The starting design was a 65-residue minibinder, two helices joined by a short loop, set against an RNA-polymerase-subunit kinase from Petrosaviidae (possibly just one domain of it).

Target sequence: MEHDLAGLSSSPDIKFTEEQVKCYMQQLLSGLQHCHSHGIIHRDIKGANLLVSNEGVLKIADFGLANFKHPENKLPLTSRVVTLWYRPPELLLGSTDYEASVDLWSVGCVFAELFVKKPILQGRTEVEQLHKIF

Starting binder: QRSSERRRRRLRRIKEVNAEFAKEFRKAFKELFKSPDGDDSEEMERILLLFLDGIRRMYRIFISQ

Predicted starting complex, target first:
Amino acid sequence: MEHDLAGLSSSPDIKFTEEQVKCYMQQLLSGLQHCHSHGIIHRDIKGANLLVSNEGVLKIADFGLANFKHPENKLPLTSRVVTLWYRPPELLLGSTDYEASVDLWSVGCVFAELFVKKPILQGRTEVEQLHKIF
Amino acid sequence: QRSSERRRRRLRRIKEVNAEFAKEFRKAFKELFKSPDGDDSEEMERILLLFLDGIRRMYRIFISQ
Repeated sequence: MEHDLAGLSSSPDIKFTEEQVKCYMQQLLSGLQHCHSHGIIHRDIKGANLLVSNEGVLKIADFGLANFKHPENKLPLTSRVVTLWYRPPELLLGSTDYEASVDLWSVGCVFAELFVKKPILQGRTEVEQLHKIF
Repeated sequence: QRSSERRRRRLRRIKEVNAEFAKEFRKAFKELFKSPDGDDSEEMERILLLFLDGIRRMYRIFISQ
């Protein structure tokens, strides 16, 4: 049975050890490296999309917003991707030519969330989100 | 200069800082993954501080005129 990382980290009965956090981050970053090496940007990394089995195996889920970054494709991308609380400044500022680094910003938010046990930057609007970051 | 050109230049610089943050973030985690269990909390704190440093660098670009 799989549970999402956000649900697990917010549960009062669950305390992740540093070794568990390290293990989850290793699997997450490994999975993202694989996607990025094939030109895939996930664009919705958050705890709710990180599924963990009872054995501690982490899988990245919900590729519904993923995009293939192709060098010959010059069309602008939408900047309205990534769940607001995990959205990097360049997307909040309207970038349409962003790169795989948007996923790493989201990973940073997830990493902090594992210690704080809730999302660290909870804006209600794009403007508020940007102000919470800066 | 036109304001839209200045805005695009700042956005490109912020994007570049996030790209550099991403590289340093991966590198720091690779070092963490190599070490046996021990002082992981100190190293994890350093990784969080990398995130904050990236924010500070982007903020300086954001407020620049």

Both binder helices lay across a largely helical surface, covering a hydrophobic stretch that included the target's Met25, Trp105, Phe111 and Phe134. The first helix also made polar contacts, and the loop sat beside the target's Lys22.

The structures, and every verdict on whether binding rose, fell or held, came from computation rather than measurement. Each trial made one or more mutations in the binder and was compared with the incumbent, the best design up to that point.

## Trial 1: Asn18

Asn18→Gln lengthened a first-helix residue that hydrogen-bonded to the target's Glu90 and the backbone of its Ser101. The mutation was predicted to weaken binding greatly. Glutamine still touched the target's Glu90 but made neither hydrogen bond, so the extra methylene probably carried the amide past its partners.

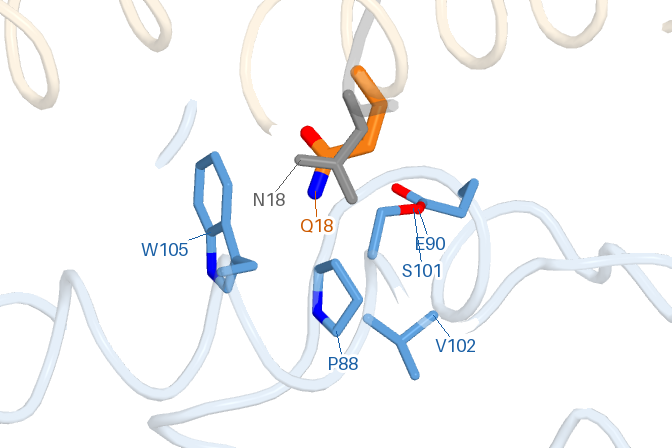
Asn18→Gln near the target's Glu90, Ser101 and Trp105, with the old side chain gray, the new one orange and target residues blue. The close-ups each come from a single predicted structure, whose polar contacts are dashed; the text goes by what most predictions agree on, which may be fewer bonds.

## Trial 2: Phe25 and Arg26

Phe25→Leu and Arg26→Leu changed neighbors in the first helix. The phenylalanine lay against the target's Val107 and Gly108, while the arginine hydrogen-bonded to the target's Gln33 and His36 and leaned on its Leu104. The calculation disfavored the pair. The new Leu25 only grazed the target, and Leu26 kept just the contact with the target's Leu104. Poorer filling, lost hydrogen bonds or both could have been responsible.

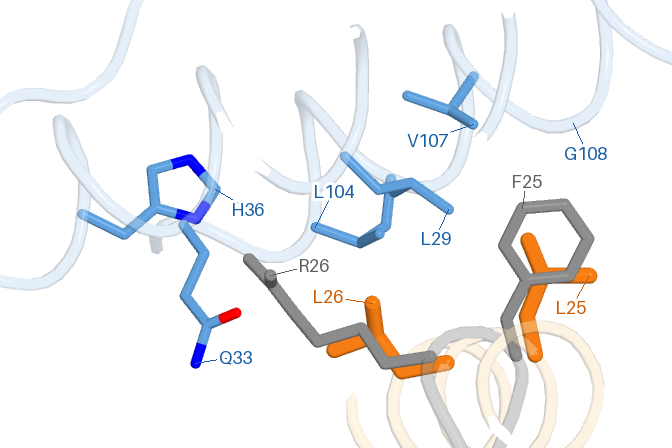
Phe25→Leu and Arg26→Leu with the target's Gln33, His36, Leu104, Val107 and Gly108.

## Trial 3: Phe33 and Ile47

Phe33→Arg came with Ile47→Tyr. The phenylalanine, late in the first helix, covered the target's Lys22, Met25, Gln26 and Leu29, and the isoleucine, in the second, touched the target's Phe111. Affinity was expected to fall sharply, and no reliable bound arrangement emerged. Either a charge on a greasy patch or a bulky ring in place of isoleucine might have disrupted the fit.

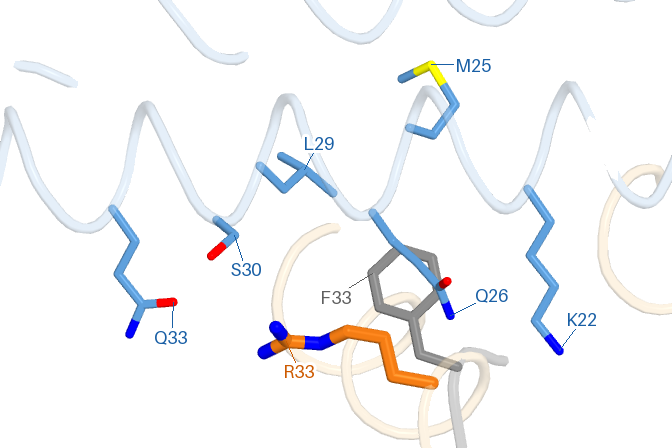
Phe33→Arg beside the target's Lys22, Met25, Gln26 and Leu29.

## Trial 4: Pro36 and Leu48

Pro36→Phe replaced a loop residue that just brushed the target's Lys22, and Leu48→Ile altered a second-helix residue nestled against the target's Phe111, Ala112 and Phe115. This combination was strongly disfavored by the calculation, which could not place the binder with confidence. Proline restrains a loop, and isoleucine branches closer to the backbone than leucine, so either swap could have mattered.

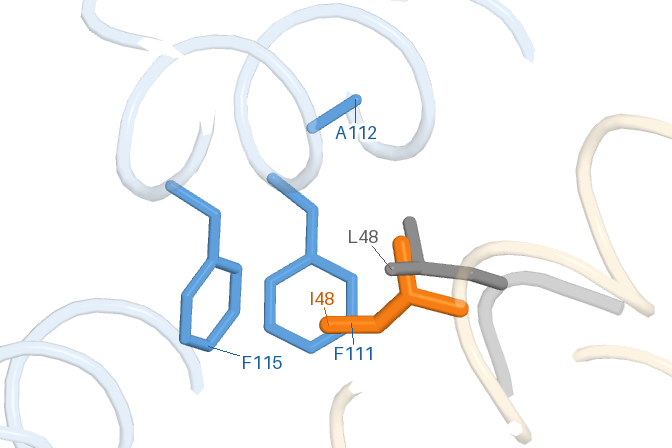
Leu48→Ile with the target's Phe111, Ala112 and Phe115.

## Trial 5: Ser35 and Ile47

Ser35→Arg was paired with Ile47→Met. The loop serine hydrogen-bonded through its backbone to the target's Lys22, and the isoleucine rested on the target's Phe111. Predicted binding was much weaker. Both contacts survived, although the binder's distant Phe62 lost the target's Leu130. Arginine near a lysine might be repulsive, but the contacts offered no clear explanation.

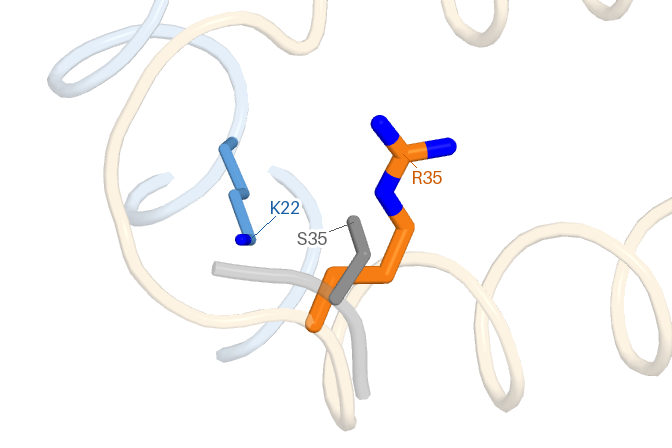
Ser35→Arg next to the target's Lys22.

## Trial 6: Asp40

Asp40→Leu removed a carboxylate at the start of the second helix that formed a salt bridge with the target's Lys22. The mutation was expected to reduce affinity severely, and the complex could no longer be modelled convincingly. Leucine cannot pair with a lysine's charge. Aspartate also suits the first turn of a helix, so the binder's own shape may have suffered.

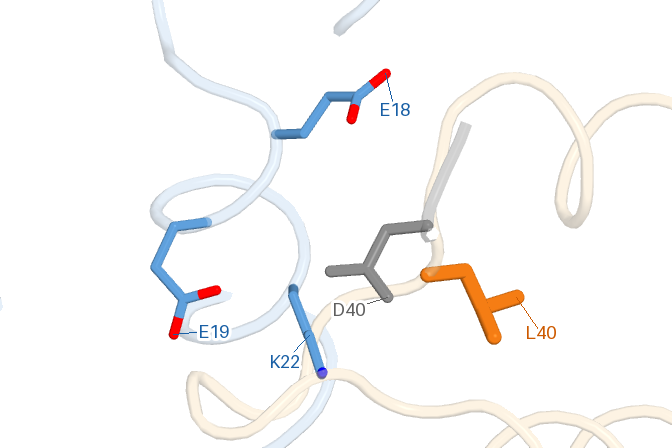
Asp40→Leu, laid onto the earlier design's pose, with the target's Glu18, Glu19 and Lys22.

## Trial 7: Ala22 and Ile55

Ala22→Gln and Ile55→Ser changed one residue in each helix. The alanine sat against the target's Ser101 and Leu104, and the isoleucine against its Trp105 and Ile133. Together they were predicted to weaken binding substantially. Gln22 kept the alanine's partners, Ser55 hardly reached the target, and the binder's Asn18 lost its bond to the backbone of the target's Ser101. Crowding at one site and a hollow at the other were both plausible.

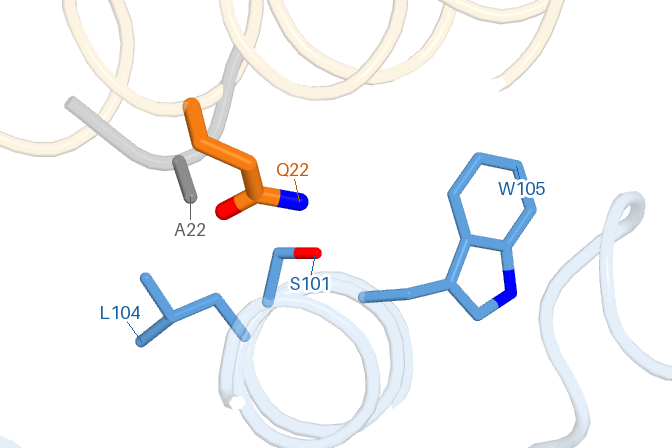
Ala22→Gln with the target's Ser101, Leu104 and Trp105.

## Trial 8: Ile47

Ile47→Val trimmed one carbon from the side chain touching the target's Phe111. The calculation disfavored it heavily. Valine still reached that ring, but the binder's Phe62 lost the target's Leu93 and Leu130. A small packing change may have shifted the second helix, with consequences at its far end.

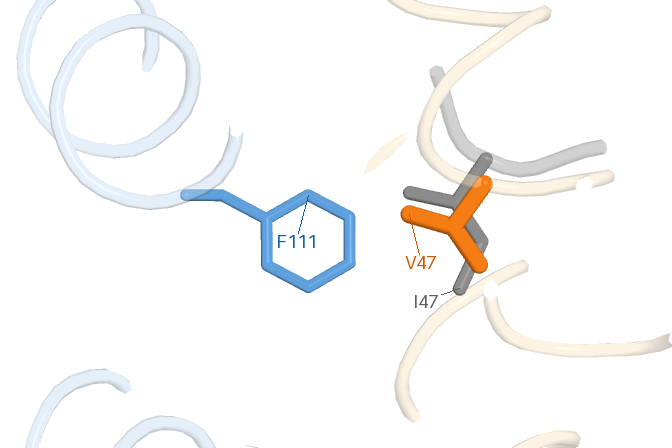
Ile47→Val against the target's Phe111.

## Trial 9: Leu32

Leu32→Tyr altered a residue near the end of the first helix that touched the target's Lys22 and hydrogen-bonded to it through the backbone. Affinity was expected to drop. Tyrosine preserved both interactions, but that lysine lost its salt bridge to the binder's Asp37 and its contact with the binder's Met44. The larger ring may have disturbed the arrangement around it.

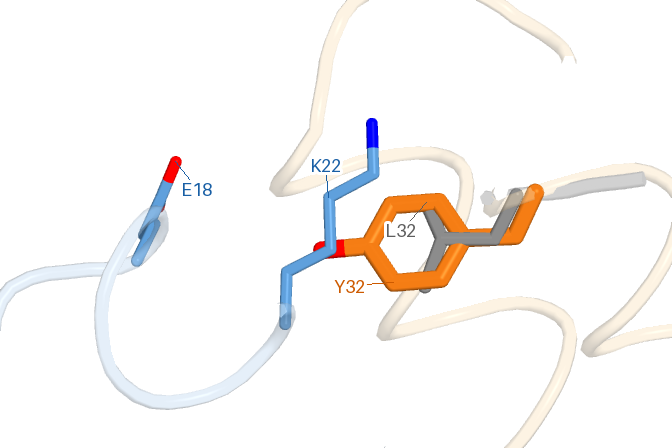
Leu32→Tyr near the target's Glu18 and Lys22.

## Trial 10: Ile47

Ile47→Met, this time alone, put a flexible, unbranched chain where isoleucine met the target's Phe111. It was predicted to weaken binding greatly, enough to account for trial 5 without the arginine. Methionine held the local contact, but the binder's Leu48 lost the target's Phe115, and the binder's Phe62 lost the target's Leu93. Since valine also fared badly, isoleucine's exact shape seemed to matter more than hydrophobicity alone.

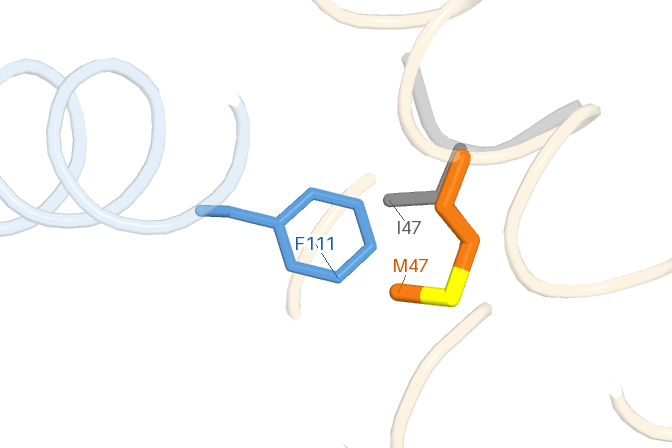
Ile47→Met against the target's Phe111.

## Trial 11: Met44

Met44→Phe changed a second-helix residue surrounded by the target's Glu18, Val21, Lys22, Phe111 and Phe115. This mutation was expected to enhance affinity, and the variant became the incumbent. Phenylalanine touched the same residues, so the gain probably came from a better fit, with a rigid ring filling the space beside the target's aromatic side chains.

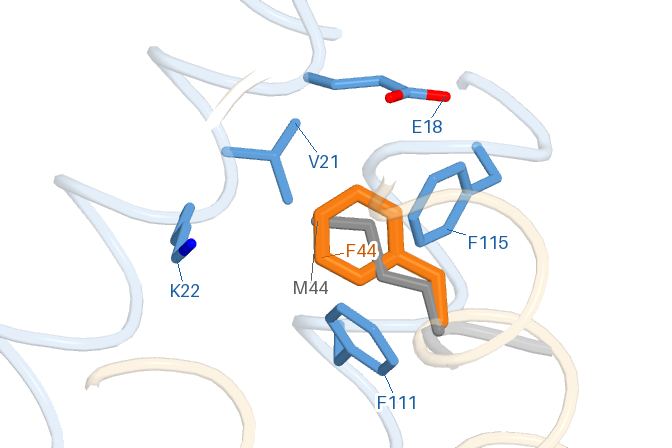
Met44→Phe among the target's Glu18, Val21, Lys22, Phe111 and Phe115.

## Trial 12: Lys15 and Phe33

Lys15→Glu and Phe33→Lys were made on the Phe44 incumbent. Lys15, in the first helix, formed a salt bridge with the target's Asp97, while Phe33 covered the patch around the target's Met25 and Leu29. The pair was disfavored by the calculation. Glu15 hydrogen-bonded to the target's Ser95 instead, Lys33 touched only the target's Gln26, and the binder's Leu32 and Ser35 lost their backbone bonds to the target's Lys22. Both charge reversal and lost hydrophobic cover could have contributed.

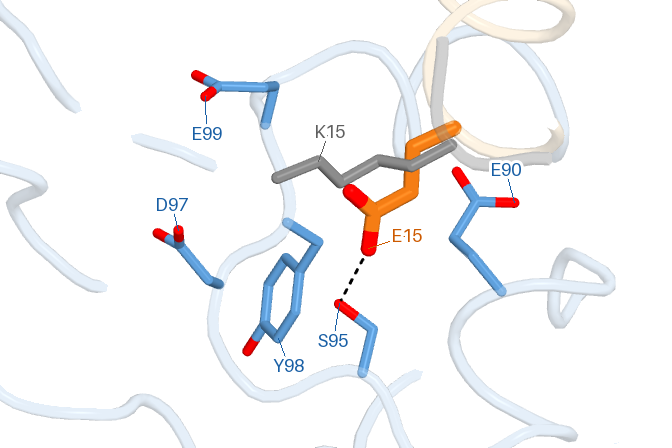
Lys15→Glu with the target's Glu90, Ser95, Asp97 and Glu99.

## Trial 13: Arg26 and Asp37

Arg26→Leu was combined with Asp37→Lys. The arginine hydrogen-bonded to the target's Gln33 and His36, and the loop aspartate paired with the target's Lys22 while touching its Glu19. Predicted binding was essentially unchanged, and the incumbent stayed. Leu26 lay against the target's Leu29, Gln33 and Leu104, while Lys37 made no lasting contact. Unless the effects cancelled, these polar interactions were dispensable, which pointed toward Phe25→Leu as the problem in trial 2.

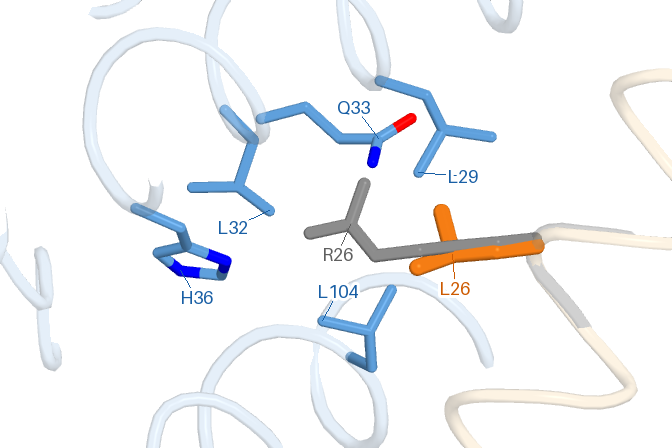
Arg26→Leu with the target's Leu29, Gln33, His36 and Leu104.

## Trial 14: Ala22 and Leu32

Ala22→Asn and Leu32→Lys replaced the alanine facing the target's Ser101 and Leu104 and the leucine beside the target's Lys22. A large loss of affinity was expected, with no trustworthy model of the complex. Asparagine is bulkier than alanine and less suited to helices, and the new lysine could repel the target's. Their effects could not be separated.

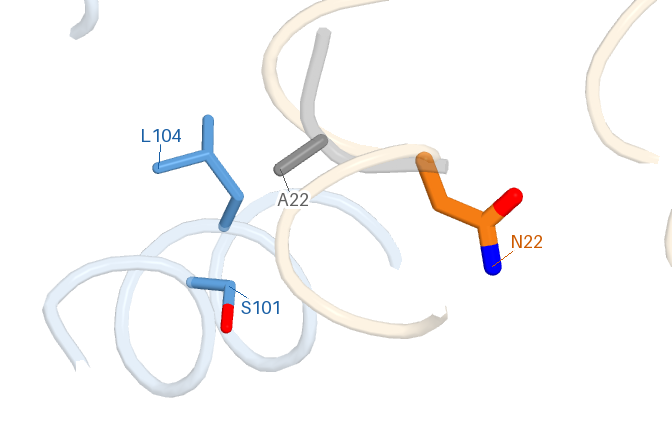
Ala22→Asn, laid onto the earlier design's pose, with the target's Ser101 and Leu104.

## Trial 15: Lys15 and Met58

Lys15→Arg accompanied Met58→Lys. The original lysine paired with the target's Asp97, and the methionine, late in the second helix, lay against the target's Pro89, Trp105 and Phe134. The changes were predicted to weaken binding. Arg15 kept the salt bridge and added contact with the target's Tyr98, whereas Lys58 had no stable partner. Putting a charge on that hydrophobic patch was the likelier cause.

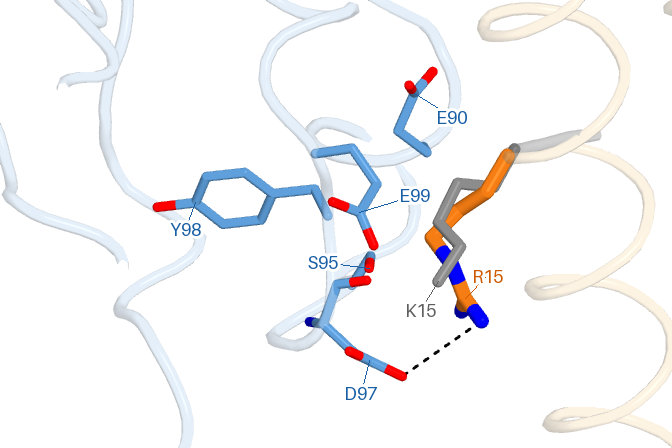
Lys15→Arg with the target's Glu90, Asp97, Tyr98 and Glu99.

## Trial 16: Arg10 and Ala19

Arg10→Met and Ala19→Arg changed first-helix residues that were scarcely engaged: the arginine had no persistent target contact, and the alanine only skimmed the target's Ser101. The calculation favored the pair, and both were carried forward with Phe44 as the incumbent. Met10 settled against the target's Leu93, and Arg19 formed a salt bridge with the target's Glu99, as did the binder's Lys15. Added hydrophobic contact, better charge matching or both may have helped.

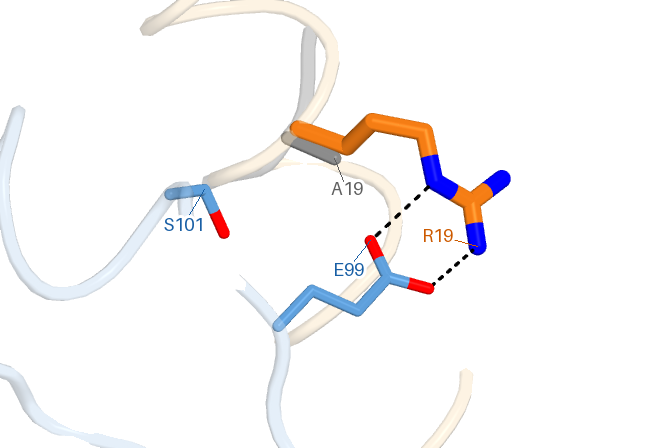
Ala19→Arg near the target's Glu99 and Ser101.

## Trial 17: Phe25 and Arg26

Phe25→Trp came with Arg26→Leu. The phenylalanine lay over the target's Val107 and Gly108, and the arginine hydrogen-bonded to the target's Gln33, His36 and Leu29 backbone. Binding was predicted to be far weaker. Trp25 kept the same partners and Leu26 lost the hydrogen bonds, while the binder's Ala22 and Phe51 let go of the target's Ser101 and Cys109, respectively. Because Leu26 had been tolerated in trial 13, an oversized tryptophan was the main suspect.

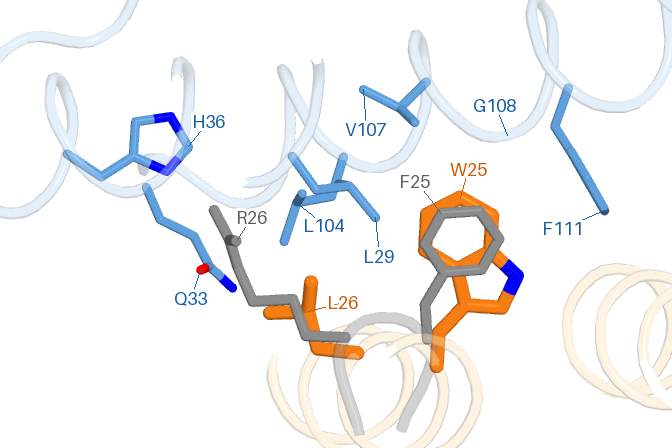
Phe25→Trp and Arg26→Leu with the target's Gln33, His36, Leu104, Val107 and Gly108.

## Trial 18: Lys15 and Ser41

Lys15→Arg was tried with Ser41→Arg. The lysine paired with the target's Asp97 and Glu99, and the serine, early in the second helix, hydrogen-bonded through its backbone to the target's Glu18. The calculation had no real preference, so the incumbent remained. Arg15 preserved the salt bridges, while Arg41 made only glancing contact with the target's Glu18. Either positive residue seemed adequate at position 15, further implicating Met58→Lys in trial 15.

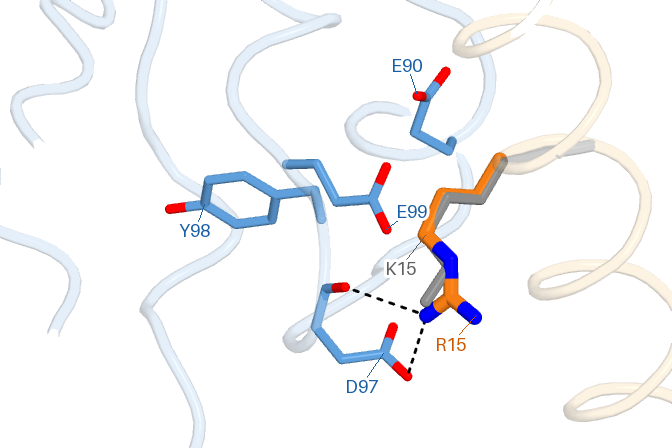
Lys15→Arg with the target's Glu90, Asp97, Tyr98 and Glu99.

## Trial 19: Ser41

Ser41→Arg alone replaced the serine whose backbone bonded to the target's Glu18. Affinity was expected to stay about the same, and the mutation was not kept. Arginine formed a salt bridge with that glutamate in place of the backbone bond, perhaps merely trading one polar interaction for another.

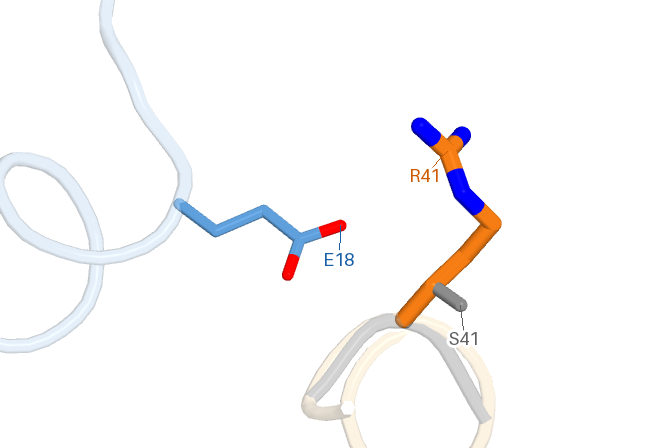
Ser41→Arg beside the target's Glu18.

## The resulting design

The best design overall came from trial 16 and carried Arg10→Met, Ala19→Arg and Met44→Phe. It was predicted to bind far more strongly than the starting design, with a confidently modelled interface.

Final binder: QRSSERRRRMLRRIKEVNREFAKEFRKAFKELFKSPDGDDSEEFERILLLFLDGIRRMYRIFISQ

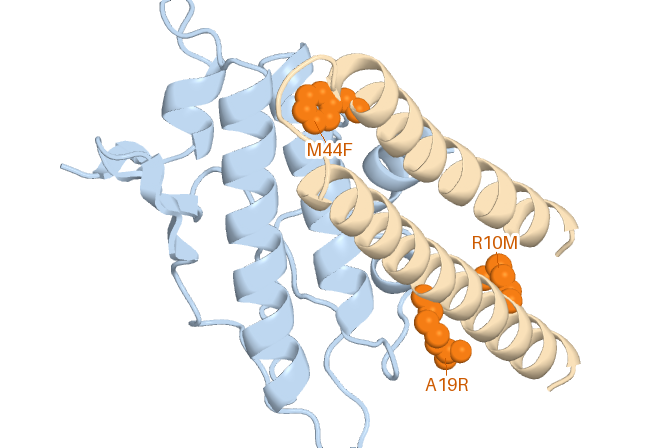
The final complex, with the target pale blue, the binder pale orange and side chains that differ from the start as orange spheres.

## What this target wants

The predictions favored closely fitted hydrophobic side chains. Single mutations supported the binder's Phe44 and Ile47 beside the target's Phe111, and leucine over tyrosine at binder position 32. Paired mutations suggested, less directly, keeping the binder's Ala22 small, Phe25 neither smaller nor larger, and Phe33, Leu48, Ile55 and Met58 as they were. The binder's Phe29, Phe51, Tyr59 and Phe62 completed this face but were never varied.

Among polar residues, the calculation favored the binder's short Asn18 at the target's Glu90 and Ser101, and the binder's Asp40 at the target's Lys22. Positive side chains at binder positions 15 and 19 suited the target's Asp97 and Glu99, although Arg19 was favored only together with Met10, which touched the target's Leu93. Binder positions 26, 37 and 41 appeared more forgiving.

The predictions argued against placing charges on the hydrophobic patches, giving up Asp40, or assuming that a conservative swap in a close-fitting site would be harmless.